# Changes to a minibinder against a Sphingomonadaceae DUF4262 protein

Target, a DUF4262 domain-containing protein: MRSMPVSALYTIGNARLGLPELLIIGNFAPPLMASVLNEVGRRMRQADQVPDRDIDIGGAFPIRPRLAGATSRSACTNQVGRFLGHEEYAVVQLLLPDPMGLYPGEAGCDPRYDVPRP

Starting binder, 66 residues: MKPTEFELRSRSGREVLAYAFIEDGHLFIALYGELYENLERSDEIREERDRLKDKVLDEILREFGV

Computed backbone of the complex, before any changes:
């Protein structure tokens, strides 16, 4: 069975400020994915802090940040290293929950929302 | 005259490939991509997508004069 395609949207530039790059994975509308990344990114830069707790940006449920593993850099965000000239940066994935408030990896999460967590 | 923000779309105009902006003198880019679904069959697809993302990054950097 072929897996459903998902898209990744990620940032380049935050690492020059000593902050993680942000990654969102899903089959959501591109404007939604972009608006989440941009708003969380703006808050992160303003606070000068790595996101480490749920973030309420006005939706039904908060956005959940997750420190991504090394696989995220090799599979999703290769261009960050090219921009920086090195691979010394962190990636924080932003998890969006399903309509019932269950996040990727939680039992019962709608399979359409249970995206990879690299 | 450097832009303060820029949206790069595919040739057809149907897909946004990247969005970029200047904030406090720093360039920030949001870059689109697909995760690899079929690893064995997708090695060539993954490499091609990676090359396309490199080209998108180059285009953004050229647009902002960096």
């Amino acid at each position: 069975m072929r897996s459903m395609p998902v898209s990744a949207l990620y940032t380049i530039g935050n690492a020059r400020l000593g902050l993680p790059e942000l990654l969102i994975i899903g089959n959501f509308a591109p404007p939604l994915m972009a608006s989440v990344l941009n708003e969380v990114g703006r808050r992160m830069r303003q606070a000068d802090q790595v996101p480490d707790r749920d973030i309420d940006i006005g939706g039904a449920f908060p956005i959940r940040p997750r420190l991504a593993g090394a696989t995220s850099r090799s599979a999703c965000t290769n261009q960050v290293g090219r921009f920086l000239g090195h691979e010394e940066y962190a990636v924080v994935q932003l998890l969006l929950p399903d309509p019932m408030g269950l996040y990727p990896g939680e039992a019962g999460c709608d399979p359409r929302y249970d995206v990879p967590r690299p | 005259m450097k832009p303060t923000e820029f949206e790069l779309r595919s040739r057809s105009g149907r897909e946004v490939l990247a969005y970029a902006f200047i904030e406090d003198g720093h360039l920030f880019i949001a870059l689109y991509g697909e995760l690899y679904e079929n690893l064995e069959r997708s090695d060539e697809i993954r490499e091609e997508r990676d090359r396309l993302k490199d080209k998108v990054l180059d285009e953004i950097l050229r647009e902002f004069g960096v």

The site centered on a target strand, Ser7 to Ile12, which paired with the binder's third strand through backbone hydrogen bonds. The binder's helix lay against target Asn78, Gln79, Arg82 and Phe83. Nearby, binder Phe28 touched target Gly13, Asn14, Leu17 and Arg45.

All structures and binding outcomes here were computed, and none was measured. Each design was made from the reference, the best design up to that point, and compared with it. Changed residues are the binder's, and the partners they touch are the target's.

## Design 1: Lys53 to Phe

Lys53, in the binder's helix, packed against Gln79. With Phe there, predicted affinity fell. The ring added contacts with Ile12 and Phe83, but binder Asp54 and Leu57 lost their hold on Gln79, suggesting that its bulk disturbed the neighboring helix contacts.

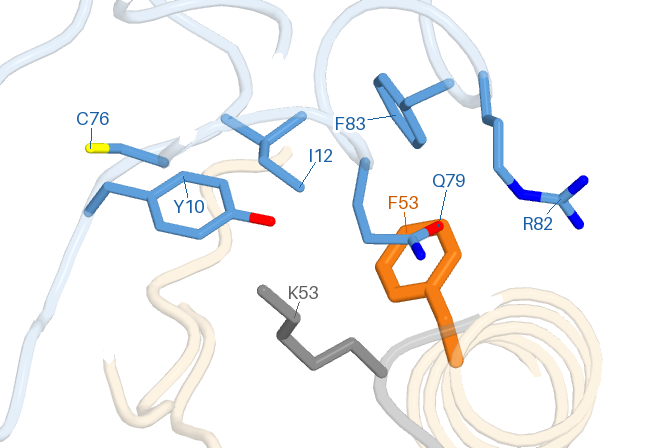
Lys53 to Phe near target Ile12, Gln79 and Phe83, with the old side chain gray, the new one orange and target residues blue. Each close-up shows one of several predicted models, with close polar atoms joined by dashes; the text follows the consensus of the predictions, so the two can differ.

## Design 2: Ile29 to Lys

Ile29, in the pairing strand, made a backbone hydrogen bond with Ile12 and packed against it. Lys was predicted to destabilize the complex severely. No reliable binding arrangement emerged, perhaps because a charge was poorly tolerated against this hydrophobic partner.

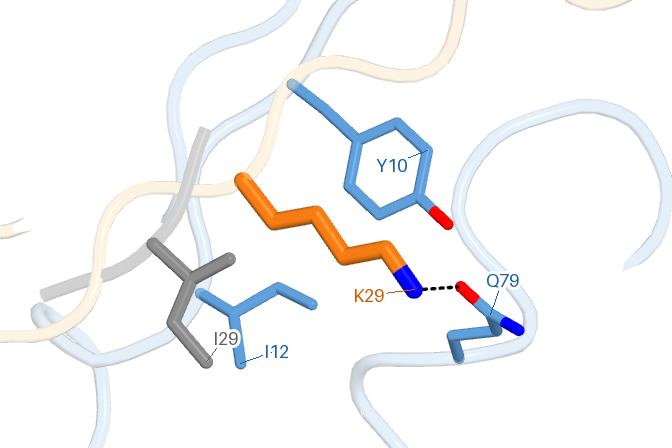
Ile29 to Lys beside target Tyr10, Ile12 and Gln79.

## Design 3: Glu34 to Gln, Leu35 to Tyr, Lys53 to Gln, Leu57 to Asn

Glu34 only grazed the target strand. Leu35, in the following loop, bonded to the Val6 backbone and touched Ile25, Cys76 and Pro116. Lys53 and Leu57 both met Gln79, and Leu57 also reached Phe83. Predicted affinity fell sharply. The binder could not be placed with confidence, and no single change could be blamed.

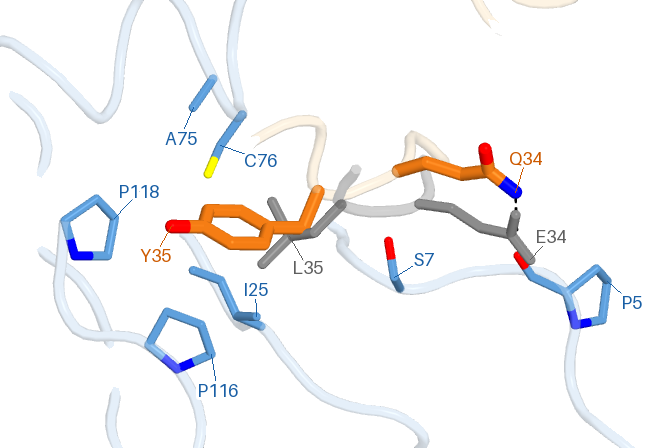
Leu35 to Tyr and Glu34 to Gln near target Ser7, Ile25, Cys76 and Pro116.

## Design 4: Tyr32 to Lys, Glu37 to Asp, Asp50 to Asn, Lys53 to Leu

Strand residue Tyr32 rested on Leu9 and Pro30, while loop residue Glu37 brushed Ser3 and Met4. In the helix, Asp50 bonded to Asn78 and Gln79, and Lys53 packed on Gln79. These changes were expected to reduce affinity. Lys32 traded packing for a hydrogen bond to Ser7, Asn50 lost Asn78, and Leu53 kept Gln79. Lost hydrophobic contact may have contributed.

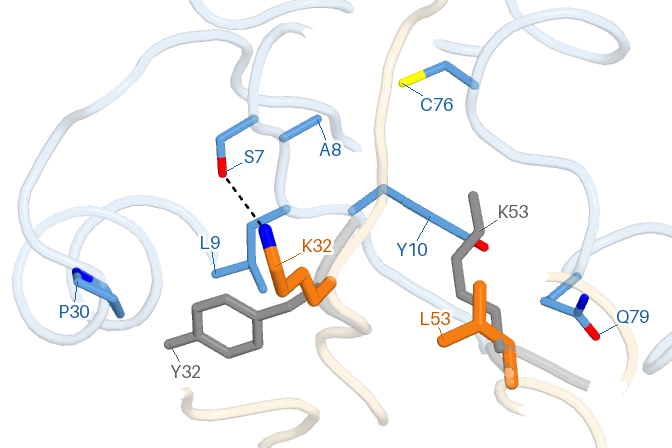
Tyr32 to Lys and Lys53 to Leu with target Ser7, Leu9, Pro30 and Gln79.

## Design 5: Tyr32 to Met, Leu57 to Asn

Tyr32 covered Leu9 and Pro30, and Leu57 lay against Gln79 and Phe83. The pair was predicted to destabilize the complex greatly. No credible docking resulted. Sharing Asn57 with design 3 cast suspicion on a polar residue there, without isolating it.

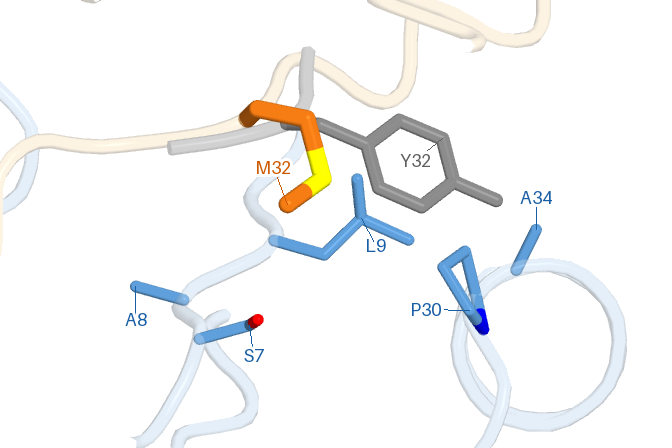
Tyr32 to Met near target Leu9 and Pro30.

## Design 6: Phe28 to Leu, Leu35 to His

Phe28 spanned Gly13, Asn14, Leu17 and Arg45, while Leu35 touched Val6, Ile25, Cys76 and Pro116. Predicted affinity held about level, and the reference stayed. Leu28 kept every partner except Leu17, and His35 made no lasting contact. The packing of Leu35 therefore seemed dispensable here.

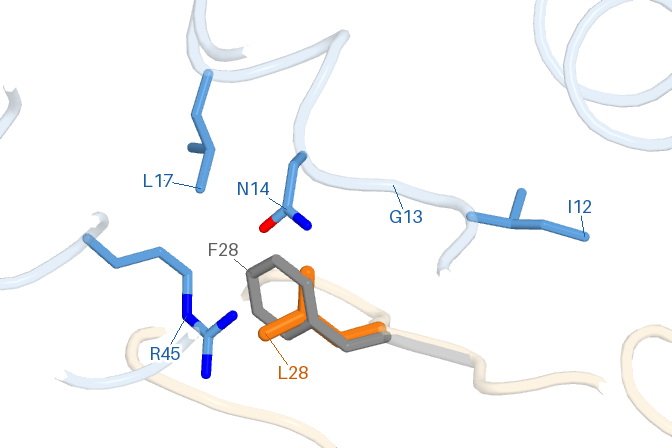
Phe28 to Leu among target Gly13, Asn14, Leu17 and Arg45.

## Design 7: Gly33 to Phe, Tyr36 to Asp

Gly33, in the pairing strand, offered only a backbone hydrogen bond to Ala8. Loop residue Tyr36 had no persistent partner. Predicted affinity rose, and this design became the reference. Phe33 kept the bond and packed against Ala8, Tyr10 and Cys76, while Asp36 stayed off the target. The ring probably filled space that glycine had left empty, although the two changes were not separated.

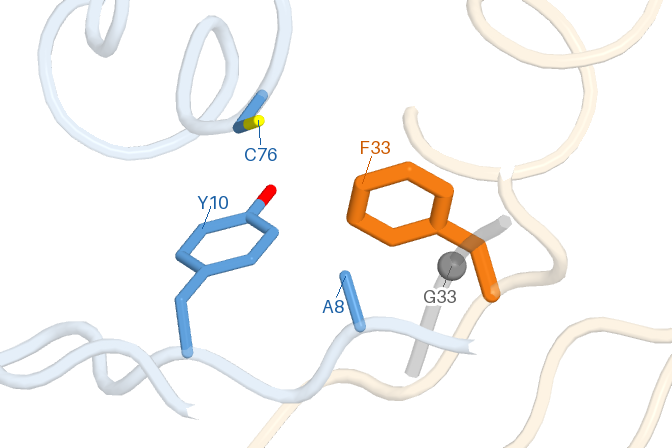
Gly33 to Phe against target Ala8, Tyr10 and Cys76.

## Design 8: Leu57 to Val

In the new reference, Leu57 packed against Gln79 and Arg82. Val was expected to reduce affinity. It retained only Gln79, so it was probably too short to span both partners. Its branching near the backbone also suits a helix less well.

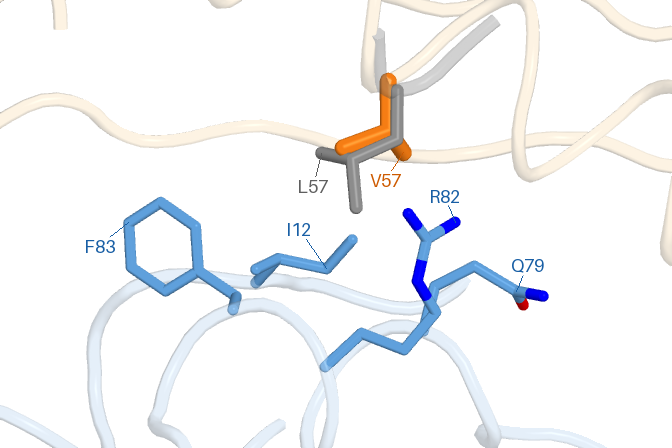
Leu57 to Val facing target Gln79, Arg82 and Phe83.

## Design 9: Tyr32 to Ala

Tyr32 now hydrogen-bonded to Ser7 and packed against it and Pro30. Ala was predicted to stabilize the complex and was carried forward. It gave up both partners and touched Leu9 instead. The contacts did not explain the gain, though a small side chain may have let the strands settle together more easily.

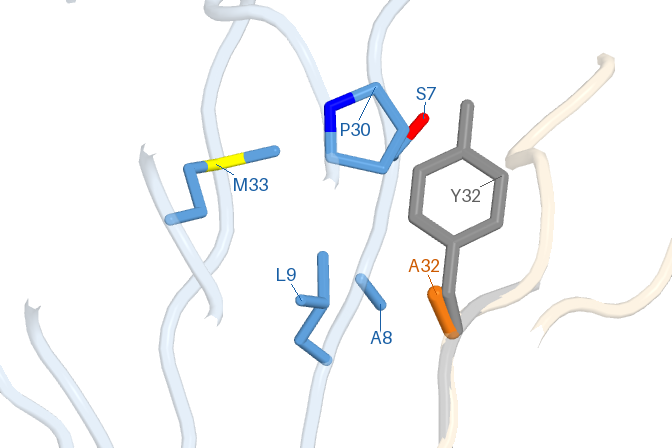
Tyr32 to Ala beside target Ser7, Leu9 and Pro30.

## Design 10: Lys53 to Trp

Lys53 here hydrogen-bonded to the Cys76 backbone and to Gln79, which it also packed against. Predicted affinity fell steeply with Trp. Both bonds vanished, and binder Asp54 lost its Gln79 bond and its packing on Arg82. As with Phe, a large ring appeared to disrupt a polar network that accommodated slender lysine.

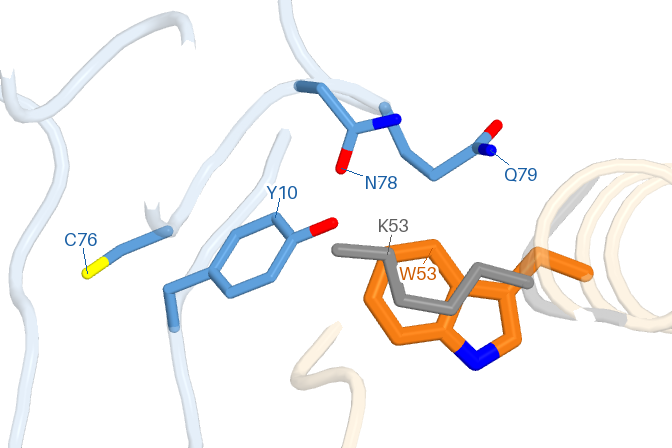
Lys53 to Trp near target Tyr10, Cys76 and Gln79.

## Design 11: Glu23 to Asp, Ala30 to Tyr, Leu39 to Tyr, Lys53 to Asp

Glu23, in the second strand, formed a salt bridge with Arg45. Ala30, in the third, made only glancing contacts, loop residue Leu39 had no regular partner, and Lys53 held Cys76 and Gln79. The combination was expected to reduce affinity greatly. Asp23 kept the bridge, Tyr30 reached Thr11, Ala34, Leu37 and Asn38, and Tyr39 met Ala75 and Pro116. However, Asp53 disengaged, and binder Asp54 and Leu57 lost Gln79. Those helix losses may have outweighed the new packing.

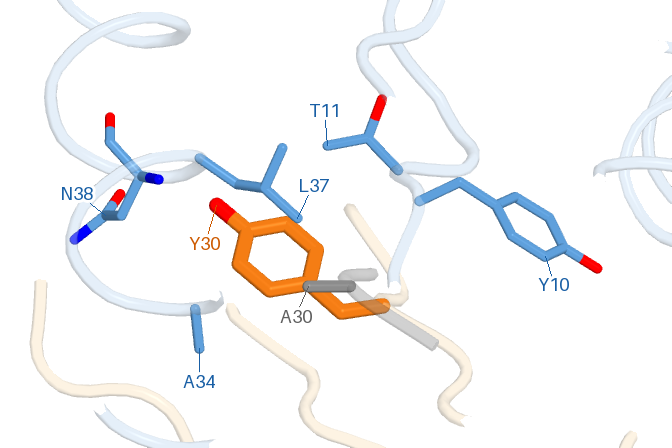
Ala30 to Tyr with target Thr11, Ala34, Leu37 and Asn38.

## Design 12: Leu31 to Met, Phe33 to Leu

Leu31 paired with and packed against Tyr10, and Phe33 covered Ala8, Tyr10 and Cys76. Predicted affinity fell. Met31 reproduced the leucine's contacts, whereas Leu33 kept only the backbone bond to Ala8. The missing ring was the likelier cause, consistent with design 7.

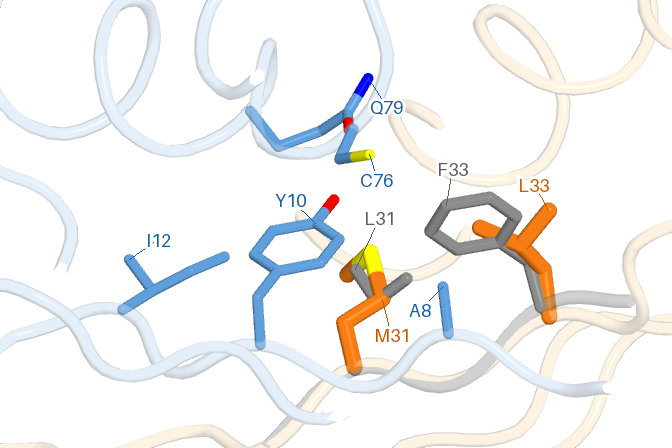
Leu31 to Met and Phe33 to Leu near target Ala8, Tyr10 and Cys76.

## Design 13: Phe28 to Asn, Asp50 to Leu

Phe28 lay across Gly13, Asn14, Leu17 and Arg45, and Asp50 hydrogen-bonded to Asn78. Together the changes were predicted to destabilize the complex severely. The binder's position became uncertain. Losing either the hydrophobic cover at 28 or the polar group at 50 could have been responsible.

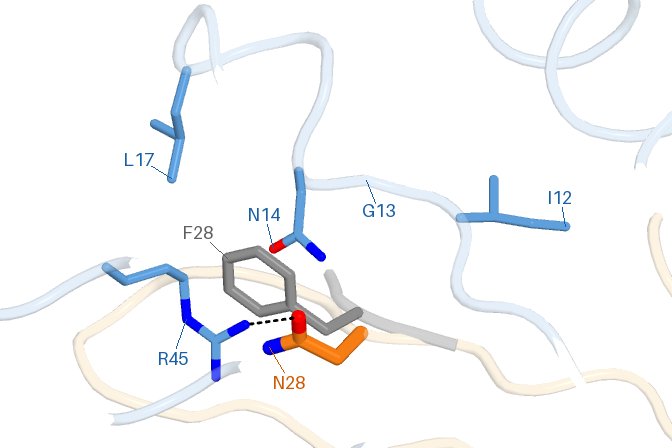
Phe28 to Asn beside target Gly13, Asn14, Leu17 and Arg45.

## Design 14: His26 to Glu

His26, early in the third strand, packed against target Leu17. Glu left predicted affinity essentially unchanged and was not kept. It merely brushed Arg16, suggesting that this edge position contributed little.

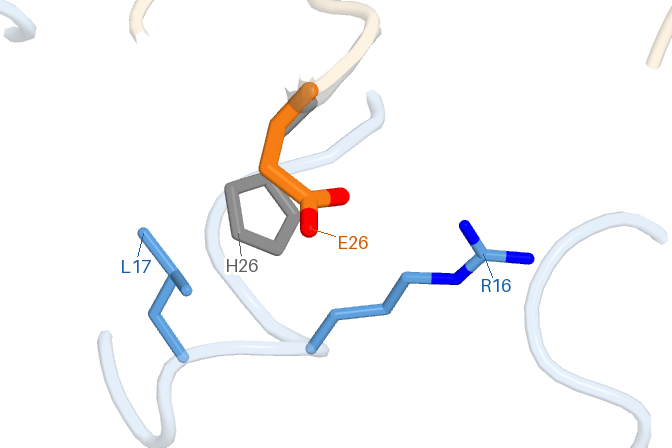
His26 to Glu near target Arg16 and Leu17.

## Design 15: Tyr19 to Leu, Ala30 to Ile, Leu31 to Ile, Asp50 to Asn

Tyr19, in the second strand, touched Ala34, and Ala30 scarcely reached the target. Leu31 engaged Tyr10, and Asp50 bonded to Asn78. These changes were expected to enhance affinity, and all four entered the reference. Ile30 packed against Leu9 and Leu37, Ile31 added Ile12 and Gln79, and Asn50 bonded to both Asn78 and Gln79. Leu19 only grazed Asn38. Isoleucine favors strands and plausibly fitted these hydrophobic partners, but no change earned individual credit.

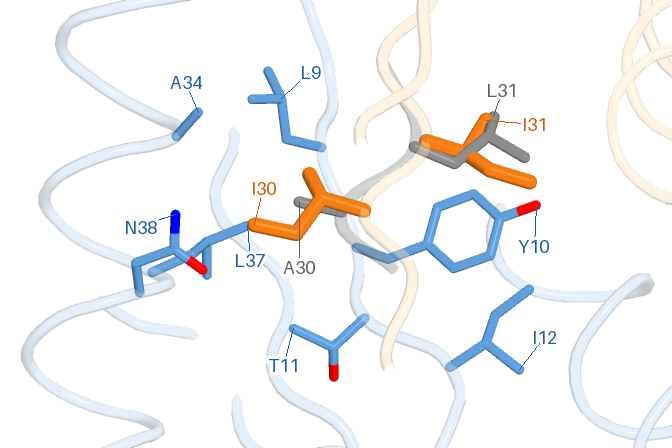
Leu31 to Ile and Ala30 to Ile with target Leu9, Tyr10, Ile12 and Leu37.

## Design 16: Glu23 to Tyr, Ile30 to Phe, Leu35 to Pro, Glu37 to Leu

Glu23 bridged to Arg45, and Ile30 sat on Leu9 and Leu37. Leu35 bonded to the Val6 backbone and touched Val6, Ala8 and Ile25, while Glu37 had no stable contact. Predicted affinity fell by a wide margin. The salt bridge disappeared, Phe30 left Leu9 for Thr11, Ala34 and Asn38, and Pro35, lacking a backbone NH, lost the Val6 bond. Binder Leu37 gained Val6 and Pro116, apparently too little to compensate.

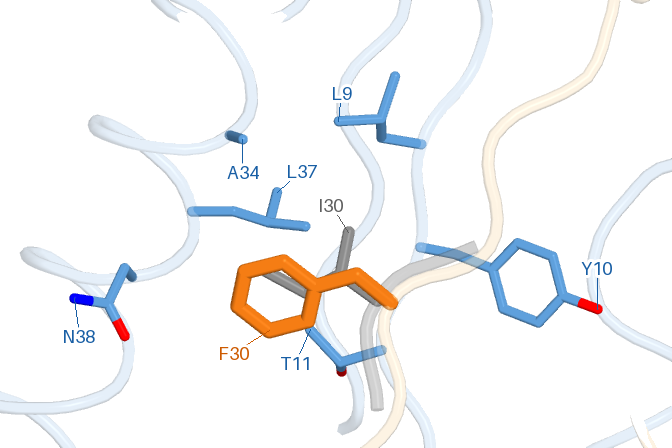
Ile30 to Phe among target Leu9, Thr11, Ala34, Leu37 and Asn38.

## Design 17: Ala32 to Leu, Leu35 to Ile, Glu37 to Ala, Leu57 to Ala

Ala32 touched Leu9, Leu35 met Val6, Ala8 and Ile25, Glu37 was unengaged, and Leu57 spanned Gln79 and Arg82. This set was expected to reduce affinity sharply. Leu32 added Pro30, Ile35 kept only Val6, and Ala57 exchanged Gln79 for Phe83. Binder Asn50 also lost its Gln79 bond. Designs 8 and 9 made the smaller residue at 57 and the larger one at 32 plausible causes.

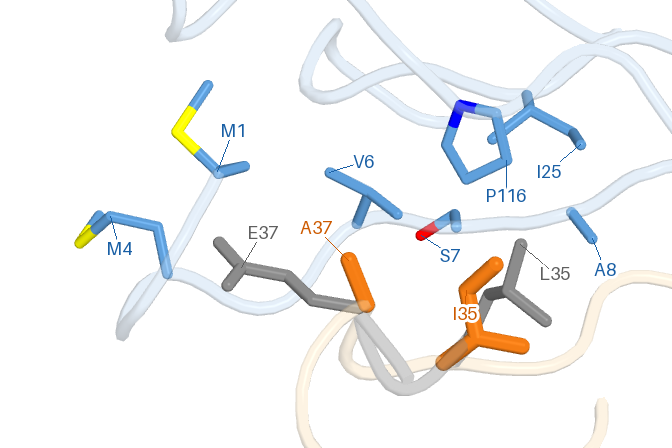
Leu35 to Ile and Glu37 to Ala near target Val6, Ala8 and Ile25.

## Design 18: Ile31 to Val, Leu57 to Asn

Ile31 packed against Tyr10, Ile12 and Gln79, and Leu57 against Gln79 and Arg82. Predicted affinity fell heavily. The binder shifted, Val31 lost Gln79, Asn57 came away from the target, and binder Asn50 lost both hydrogen bonds. Shortening two side chains around Gln79 probably loosened the helix.

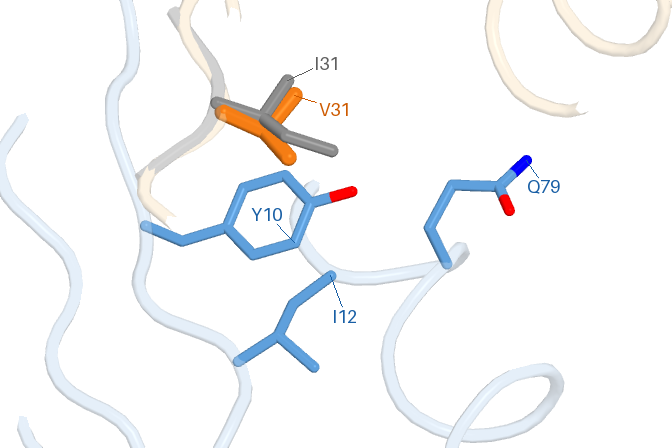
Ile31 to Val beside target Tyr10, Ile12 and Gln79.

## Design 19: Leu35 to Ile, Glu37 to Arg

Leu35 held Val6, Ala8 and Ile25, while Glu37 made no sustained contact. The complex was predicted to be about as stable as before, so the reference stood. Ile35 kept only its backbone bond, and Arg37 bonded to the backbones of Met4, Pro111 and Arg112. Gains and losses may have cancelled, or this loop may have mattered little.

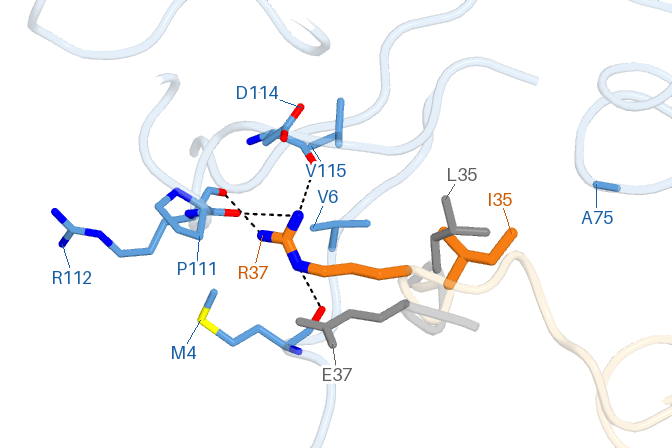
Glu37 to Arg and Leu35 to Ile near target Met4, Val6, Pro111 and Arg112.

## The resulting binder

Design 15 was the best overall, with a confidently modelled interface and predicted affinity far above the start. It carried Tyr19 to Leu, Ala30 to Ile, Leu31 to Ile, Tyr32 to Ala, Gly33 to Phe, Tyr36 to Asp and Asp50 to Asn.

Its sequence: MKPTEFELRSRSGREVLALAFIEDGHLFIIIAFELDENLERSDEIREERNRLKDKVLDEILREFGV

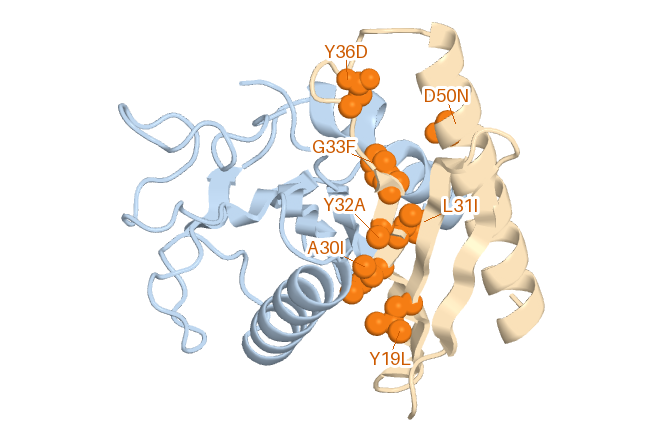
The whole final complex, with the target pale blue, the binder pale orange and side chains that differ from the start as orange spheres.

## What this target wants from a binder

The predictions favored a hydrophobic strand whose backbone paired with target Ile12, Tyr10 and Ala8 through binder positions 29, 31 and 33. The preferred side chains were Ile at 29, small Ala at 32 and, on evidence from combined changes, Ile at 30 and 31 and Phe at 33, reaching target Tyr10 and Cys76. Position 28 seemed to need a hydrophobe, and Glu23 supplied a salt bridge to target Arg45.

On the helix, they favored surrounding target Gln79 with polar Asn50, long Lys53, Asp54 and full-sized Leu57. Binder Asp54 and Asp58 paired with target Arg82, and Leu61 covered target Phe83, though these three were never varied.

They disfavored Lys at 29, aromatic rings at 53 and shorter side chains at 57. Aromatics at 30 and Asn at 28 or 57 appeared only in combinations with much lower predicted affinity. Binder positions 26, 35 and 37 tolerated some substitutions, and extra contacts alone did not ensure a predicted gain.